Target, a PBP domain-containing protein from Halomonadaceae: MLFCIHAYAENSTSPHDLVLIANPDSRTPMSISRETARAIFAMRQRSLDDSGAAIEVFVLPDASPVHSRFAKQVLGIYPSQLRLAWDRGVYSGTGQAPNQVTNQAQMLDRIANTTNGVGYVEREWVDERVRAIPLR

Starting binder, a nanobody: QVQLVETGGGLVQAGGSLRLSCAASGNIFEDYVMGWFRQAPGKQRELVAAIGLAGHGNYADSVKGRFTISRDNTKGSVYLQMNSLKPEDTAVYYCAARDIYRGPGDYGYWGRGTQVTVSS

The predicted pose of the binder on its target:
């Protein structure tokens, strides 16, 4: 009776730590790299696998402190760099902006009801309706 | 490692109430969604209720409005308050834990169960 558990405890030390979340019915991988997360949220990567199923990205408002912490701490970029990337895609017609939600409760609701939805919340917000995605 | 022990089952008349408790060893409140499942004889195990880290409960349609799940992270306990019980609620009830990095339905830890019997 050997439990071979690869614990994620070292990644979950505070209820305020930011975690990526996905719709539970999506084909989201077990984990993604920080570089992949950055490409997804900058709206440069439109799918998670070779099937080509489109990702639906959700973000909090630019002014949200949670959004700022997500950009800086998880993606390793400033929120203004995300905004610039989105604006360039929209202006050039080569991309689109992510879907905006107003708060973490709405983030959960939208992710839970959107196939292939991806977003983020503080860890304490995670519930049965969504799955967290660890960074590797 | 998480070990889960259910208590509070028993025999109750239809219309009555019971409160199930699940004591968890280890630190479950930071990384786990908790759930109550039930299995009646000859039936498949089904999710009854689940509760997220911030205390948001989700319920099977058959128990909405009658059952309430709650958790006390400081005690490492999860509860199921069952009101307006019906004979069809008769089953073995299991507490279960799902790592937040797993998908729904992928519960990795299970208790041994507690019998609930609702008589007419």
């Amino acid at each position: 009776m050997l439990f071979c558990i690869h614990a994620y405890a070292e990644n979950s030390t505070s209820p305020h730590d930011l975690v990526l979340i996905a719709n539970p019915d999506s084909r989201t991988p077990m984990s993604i790299s920080r570089e992949t997360a950055r490409a997804i949220f900058a709206m440069r990567q439109r799918s998670l696998d070779d099937s080509g199923a489109a990702i639906e990205v959700f973000v909090l408002p630019d002014a949200s402190p949670v959004h700022s912490r997500f950009a800086k701490q998880v993606l390793g970029i400033y929120p203004s760099q995300l905004r610039l990337a989105w604006d360039r895609g929209v202006y050039s017609g080569t991309g689109q902006a992510p879907n905006q939600v107003t708060n973490q409760a709405q983030m959960l609701d939208r992710i839970a009801n959107t196939t292939n939805g991806v977003g983020y919340v503080e860890r304490e917000w995670v519930d049965e309706r969504v799955r967290a995605i660890p960074l590797r | 490692q998480v070990q889960l022990v259910e208590t509070g089952g028993g025999l109750v008349q239809a219309g009555g109430s019971l409160r199930l408790s699940c004591a968890a060893s280890g630190n479950i409140f930071e990384d786990y969604v908790m759930g109550w499942f039930r299995q009646a004889p000859g039936k498949q195990r089904e999710l009854v209720a689940a509760i997220g880290l911030a205390g948001h409960g989700n319920y099977a349609d058959s128990v909405k409005g009658r059952f309430t799940i709650s958790r006390d992270n400081t005690k490492g306990s999860v509860y199921l308050q069952m009101n307006s019980l019906k004979p069809e609620d008769t089953a073995v009830y299991y507490c279960a834990a799902r790592d937040i990095y797993r998908g729904p339905g992928d519960y990795g830890y299970w208790g041994r169960g507690t019998q609930v019997t609702v008589s007419s």

Residues are numbered sequentially along each chain, without an antibody numbering scheme. All structures and outcomes here are computational predictions, and none has been measured in an experiment.

The site centers on the target's C-terminal stretch, where helical R123, E124 and W125 lead into a loop running from V126 to P134. The binder's CDR1 meets R123, its CDR2 lies along R123 to R129, and its CDR3 reaches from V126 to P134 and across to P24. Each mutant is compared with the parent, the best design so far.

## Position 100

The first mutation is I to V at position 100 in CDR3, where isoleucine packs against target V126 and A132. The mutant ranks worse. Valine keeps the backbone hydrogen bond to A132 but no longer packs against it, and binder R98 loses its bond to the target's V130 backbone. One methyl group less probably leaves this nonpolar patch underfilled.

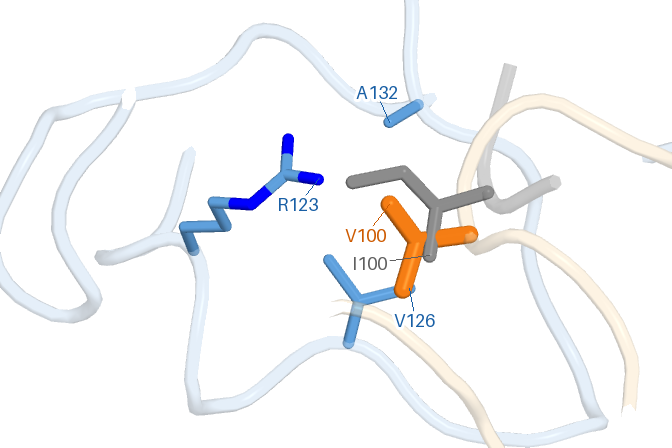
I to V at position 100 near target R123, V126 and A132, with the old side chain gray, the new one orange and target residues blue. Here and below, any dashes link polar atoms that lie close in one sampled model; the text follows the consensus of the predictions, so the two can differ.

## Position 58

In CDR2, N58 rests against target R129. Changing N to H at position 58 is predicted to be harmless but brings no gain. Histidine contacts D127, E128 and R129 and hydrogen-bonds to the last two. These bonds may only repay the cost of displacing water from polar groups.

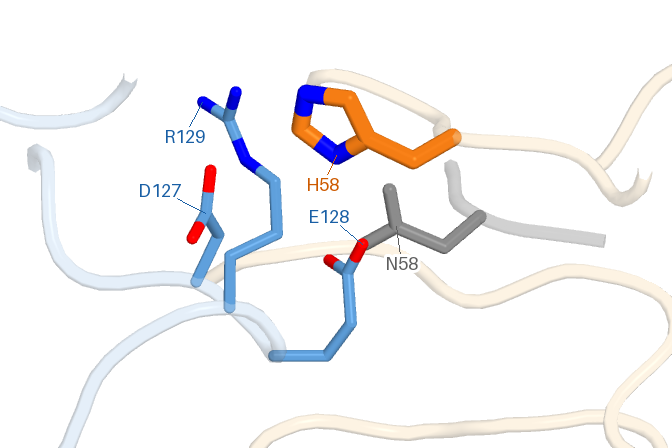
N to H at position 58, with target D127, E128 and R129.

## Position 56

Next comes H to Y at position 56, a CDR2 residue that lies against target D127. The ranking is essentially unchanged. Tyrosine only grazes D127, suggesting that the original contact contributes little.

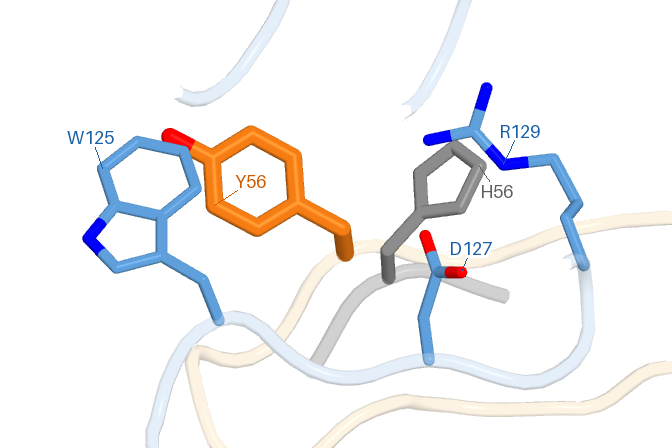
H to Y at position 56, with target W125, D127 and R129.

## Positions 56 and 98

This mutant combines H to N at position 56 with R to N at position 98. H56 touches target D127, while R98 in CDR3 forms a salt bridge with E128 and hydrogen-bonds to the backbone of E128 and V130. The pair is strongly disfavored by the calculation, and no reliable binding geometry emerges. Short, neutral asparagine cannot reproduce arginine's reach or charge, making position 98 the likelier cause, though neither mutation is tested alone.

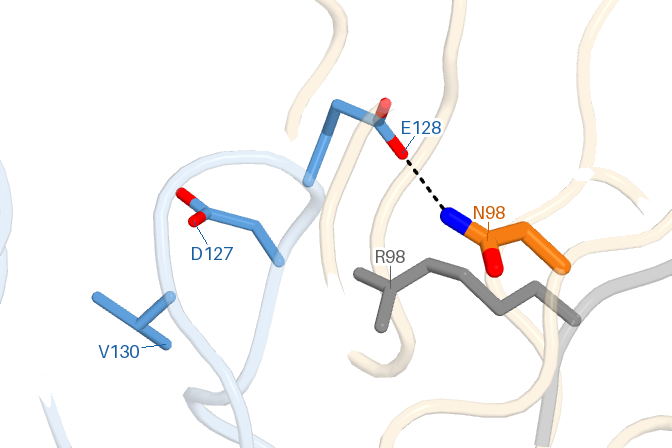
R to N at position 98, with target D127, E128 and V130.

## Positions 31 and 103

Here D to L at position 31 in CDR1 accompanies G to R at position 103 in CDR3. D31 forms a salt bridge with target R123, and G103 scarcely reaches R131. The mutant is predicted to stabilize the complex and becomes the parent.

L31 packs against R123, and R103 hydrogen-bonds to the target's S26 backbone despite the like charge of nearby R131. Binder P104 gains packing on target E128 and V130, and the backbone of binder G105 bonds to E128. A better-seated CDR3 may explain the gain, but the credit belongs to the pair.

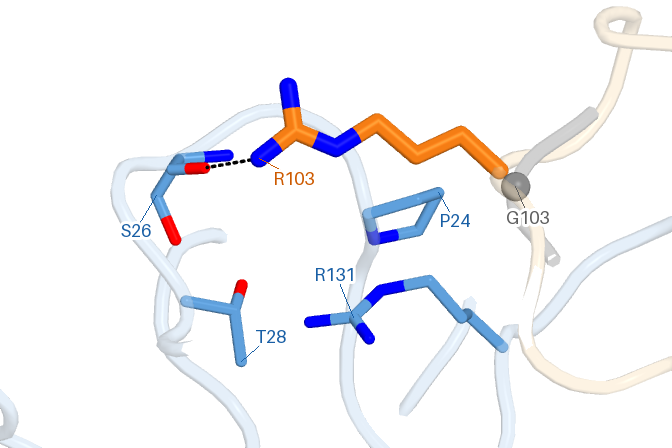
G to R at position 103, with target P24, S26, T28 and R131.

## Positions 102 and 107

Two CDR3 mutations follow, R to E at position 102 and Y to G at position 107. R102 only brushes target R131, whereas Y107 packs against E128 and hydrogen-bonds to it. Together they are predicted to be harmful. E102 makes only marginal contacts, G107 makes no lasting ones, and the binder shifts, pulling its P104 off target E128 and V130. Losing the tyrosine's hold on E128 is a plausible cause.

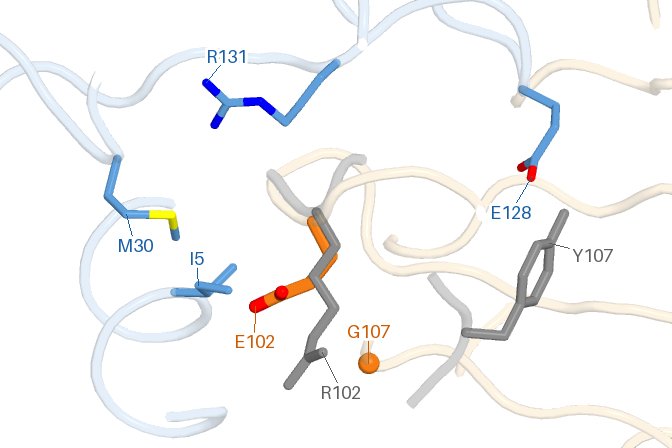
R to E at position 102 and Y to G at position 107, with target M30, E128 and R131.

## Positions 30, 101 and 104

The mutations are E to G at position 30, Y to R at position 101 and P to V at position 104. E30 hydrogen-bonds to target T13 and R123, Y101 covers A132 to P134, and P104 sits against P24, E128 and V130. This mutant ranks far worse.

G30 loses both bonds. R101 gains a backbone bond to target R131 but packs only on P134. V104 keeps proline's partners, yet neighboring G105 loses its bond to target E128. Lost aromatic packing and a looser loop could both contribute.

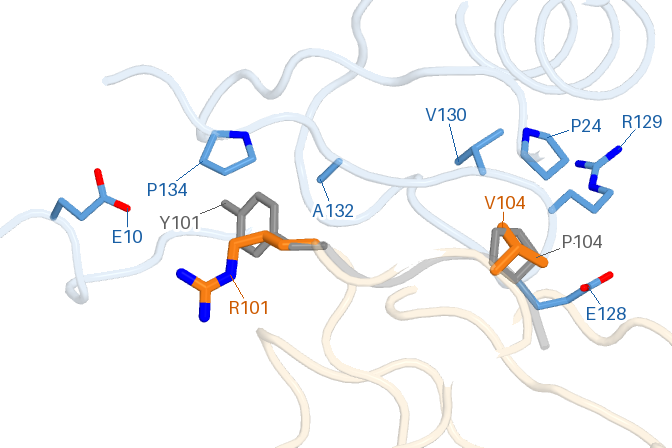
Y to R at position 101 and P to V at position 104, with target P24, E128, V130, A132 and P134.

## Position 104

The proline lying against target P24, E128 and V130 is now changed alone, P to F at position 104. This is predicted to destabilize the complex severely. Phenylalanine hardly meets the target. Binder N58 gains a bond to target E128, but R98 loses its salt bridge to that residue, and G105 and Y107 lose their hydrogen bonds to it. The compact, rigid proline probably holds CDR3 in the shape these links require.

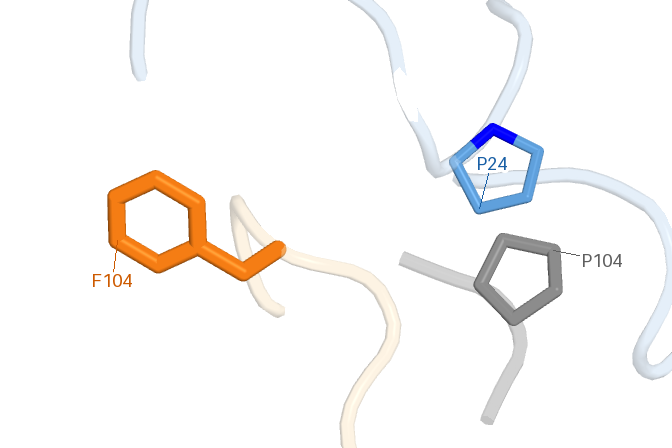
P to F at position 104 near target P24, with the parent laid onto the mutant's pose.

## Position 50

A50 in CDR2 packs against target E128. The calculation strongly disfavors A to Y at position 50. Tyrosine touches both D127 and E128, so lost contacts do not explain the result. The large ring may crowd the space that receives E128.

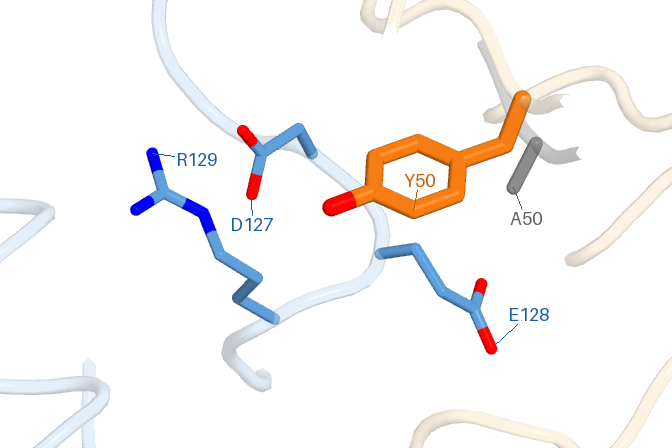
A to Y at position 50, with target D127, E128 and R129.

## Position 52

Also in CDR2, G52 makes only glancing contact with target V126 and D127. Changing G to S at position 52 is predicted to be helpful, and the mutant becomes the parent. Serine packs against D127, and binder Y32 and L53 gain contacts while some others nearby are lost. A small side chain may fill a gap and steady the loop.

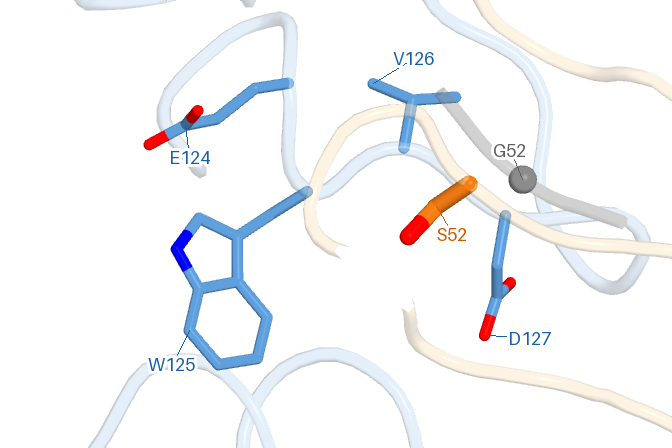
G to S at position 52, with target E124, W125, V126 and D127.

## Positions 54, 98 and 103

This mutant carries A to S at position 54, R to W at position 98 and R to K at position 103. In the parent, A54 lies against target E124 and W125, R98 bonds to D127, E128 and V130, and R103 bonds to the P24 backbone. The combination ranks far worse.

S54 adds a hydrogen bond to target E124, but W98 offers only packing and K103 has no persistent contact. The loss of both arginines' polar interactions is the likely reason, although their shares cannot be separated.

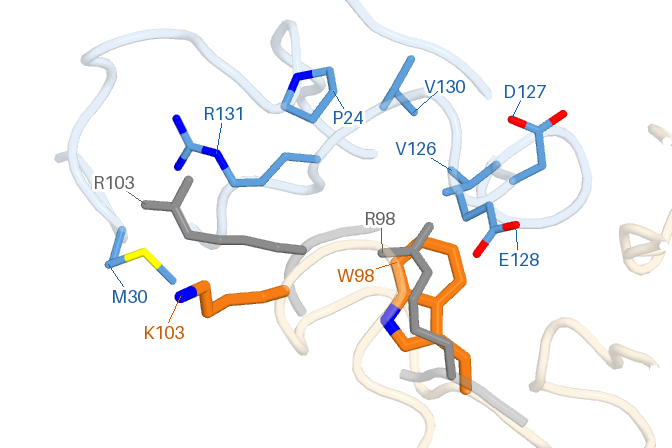
R to W at position 98 and R to K at position 103, with target P24, D127, E128 and V130.

## Positions 32, 33 and 102

Three phenylalanines enter: Y to F at position 32, V to F at position 33 and R to F at position 102. In CDR1, Y32 contacts target R123 and E124, and V33 contacts V126 and D127, while R102 in CDR3 skims R131. The set is predicted to be very harmful, and the model cannot place the binder with confidence. Crowding at position 33 is one possibility, but no contacts are available to confirm it.

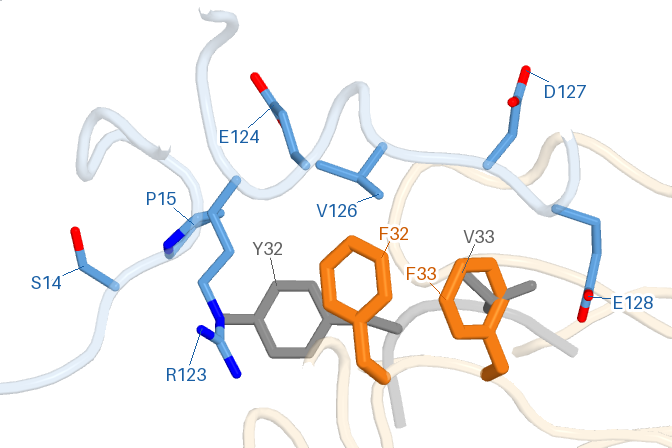
Y to F at position 32 and V to F at position 33, with target R123, E124, V126 and D127.

## Position 102

R102, with its marginal approach to target R131, is next changed alone, R to S at position 102. The calculation is indifferent to this mutation. Serine is equally peripheral, so the arginine side chain appears dispensable.

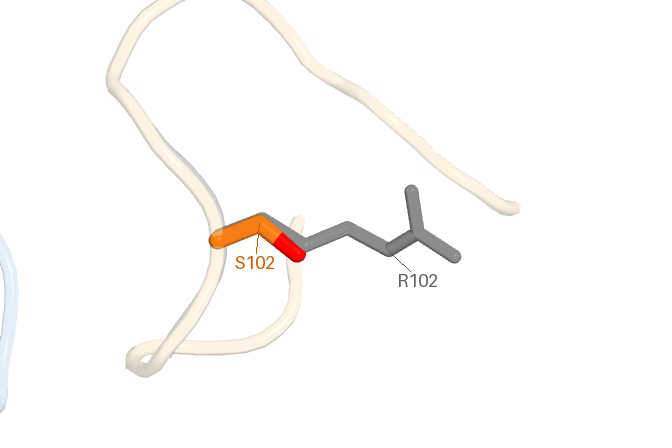
R to S at position 102, with no target residue close enough to be drawn.

## Positions 32, 98 and 102

The mutations are Y to K at position 32, R to Y at position 98 and R to W at position 102. They replace the ring against target R123 and E124, the salt bridge to E128 and a faint contact with R131. The mutant is heavily disfavored by the calculation, and its placement on the target is uncertain. Every mutant lacking R98 ranks far worse, which implicates that arginine, although each has other mutations too.

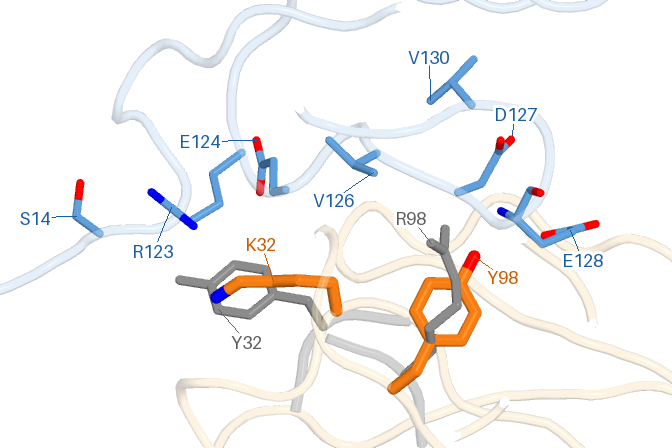
Y to K at position 32 and R to Y at position 98, with target R123, E124, D127, E128 and V130.

## Positions 33, 53 and 58

This mutant joins V to L at position 33, L to S at position 53 and N to I at position 58. V33 touches target V126 and D127, L53 touches P15 and E124, and N58 touches R129. The mutant ranks better and becomes the parent.

L33 packs on D127, S53 hydrogen-bonds to the E124 backbone, and I58 spans D127 and R129. Binder Y101 gains a backbone bond to target R131, while Y32 loses its packing on R123 and E124. Aliphatic side chains may fit well along the stems of these charged residues, but no mutation is isolated.

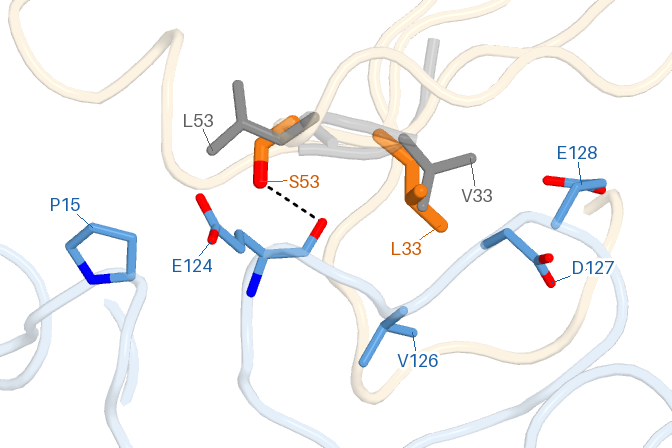
V to L at position 33 and L to S at position 53, with target P15, E124, V126 and D127.

## What the target asks of a binder

The best design overall carries L31, L33, S52, S53, I58 and R103. It ranks far better than the start, with a confidently predicted interface.

Its sequence: QVQLVETGGGLVQAGGSLRLSCAASGNIFELYLMGWFRQAPGKQRELVAAISSAGHGIYADSVKGRFTISRDNTKGSVYLQMNSLKPEDTAVYYCAARDIYRRPGDYGYWGRGTQVTVSS

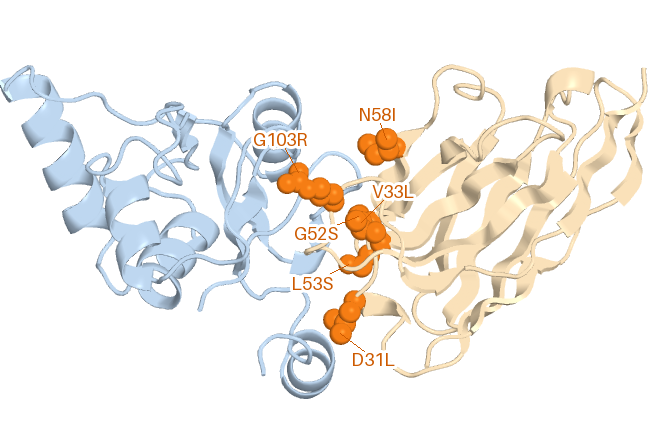
The final complex, with the target pale blue, the binder pale orange and side chains that differ from the start as orange spheres.

The predictions favor a binder that surrounds target E128, with a salt bridge from R98, hydrogen bonds from Y107 and the G105 backbone, and a small residue at position 50. They favor proline at 104, apparently to shape CDR3, and isoleucine over valine at 100 against target V126 and A132. The aromatic Y101 covers target A132 to P134, though it is never tested alone.

Serine is preferred to glycine at 52, beside target D127. Leucines at 31 and 33, isoleucine at 58, and S53 and R103 bonding to the target backbone are supported only in combination. Positions 56 and 102 tolerate their single substitutions. The calculations argue against large rings at 50 and 104 and against combinations that remove R98 or Y107, and extra contacts alone do not ensure stronger predicted binding.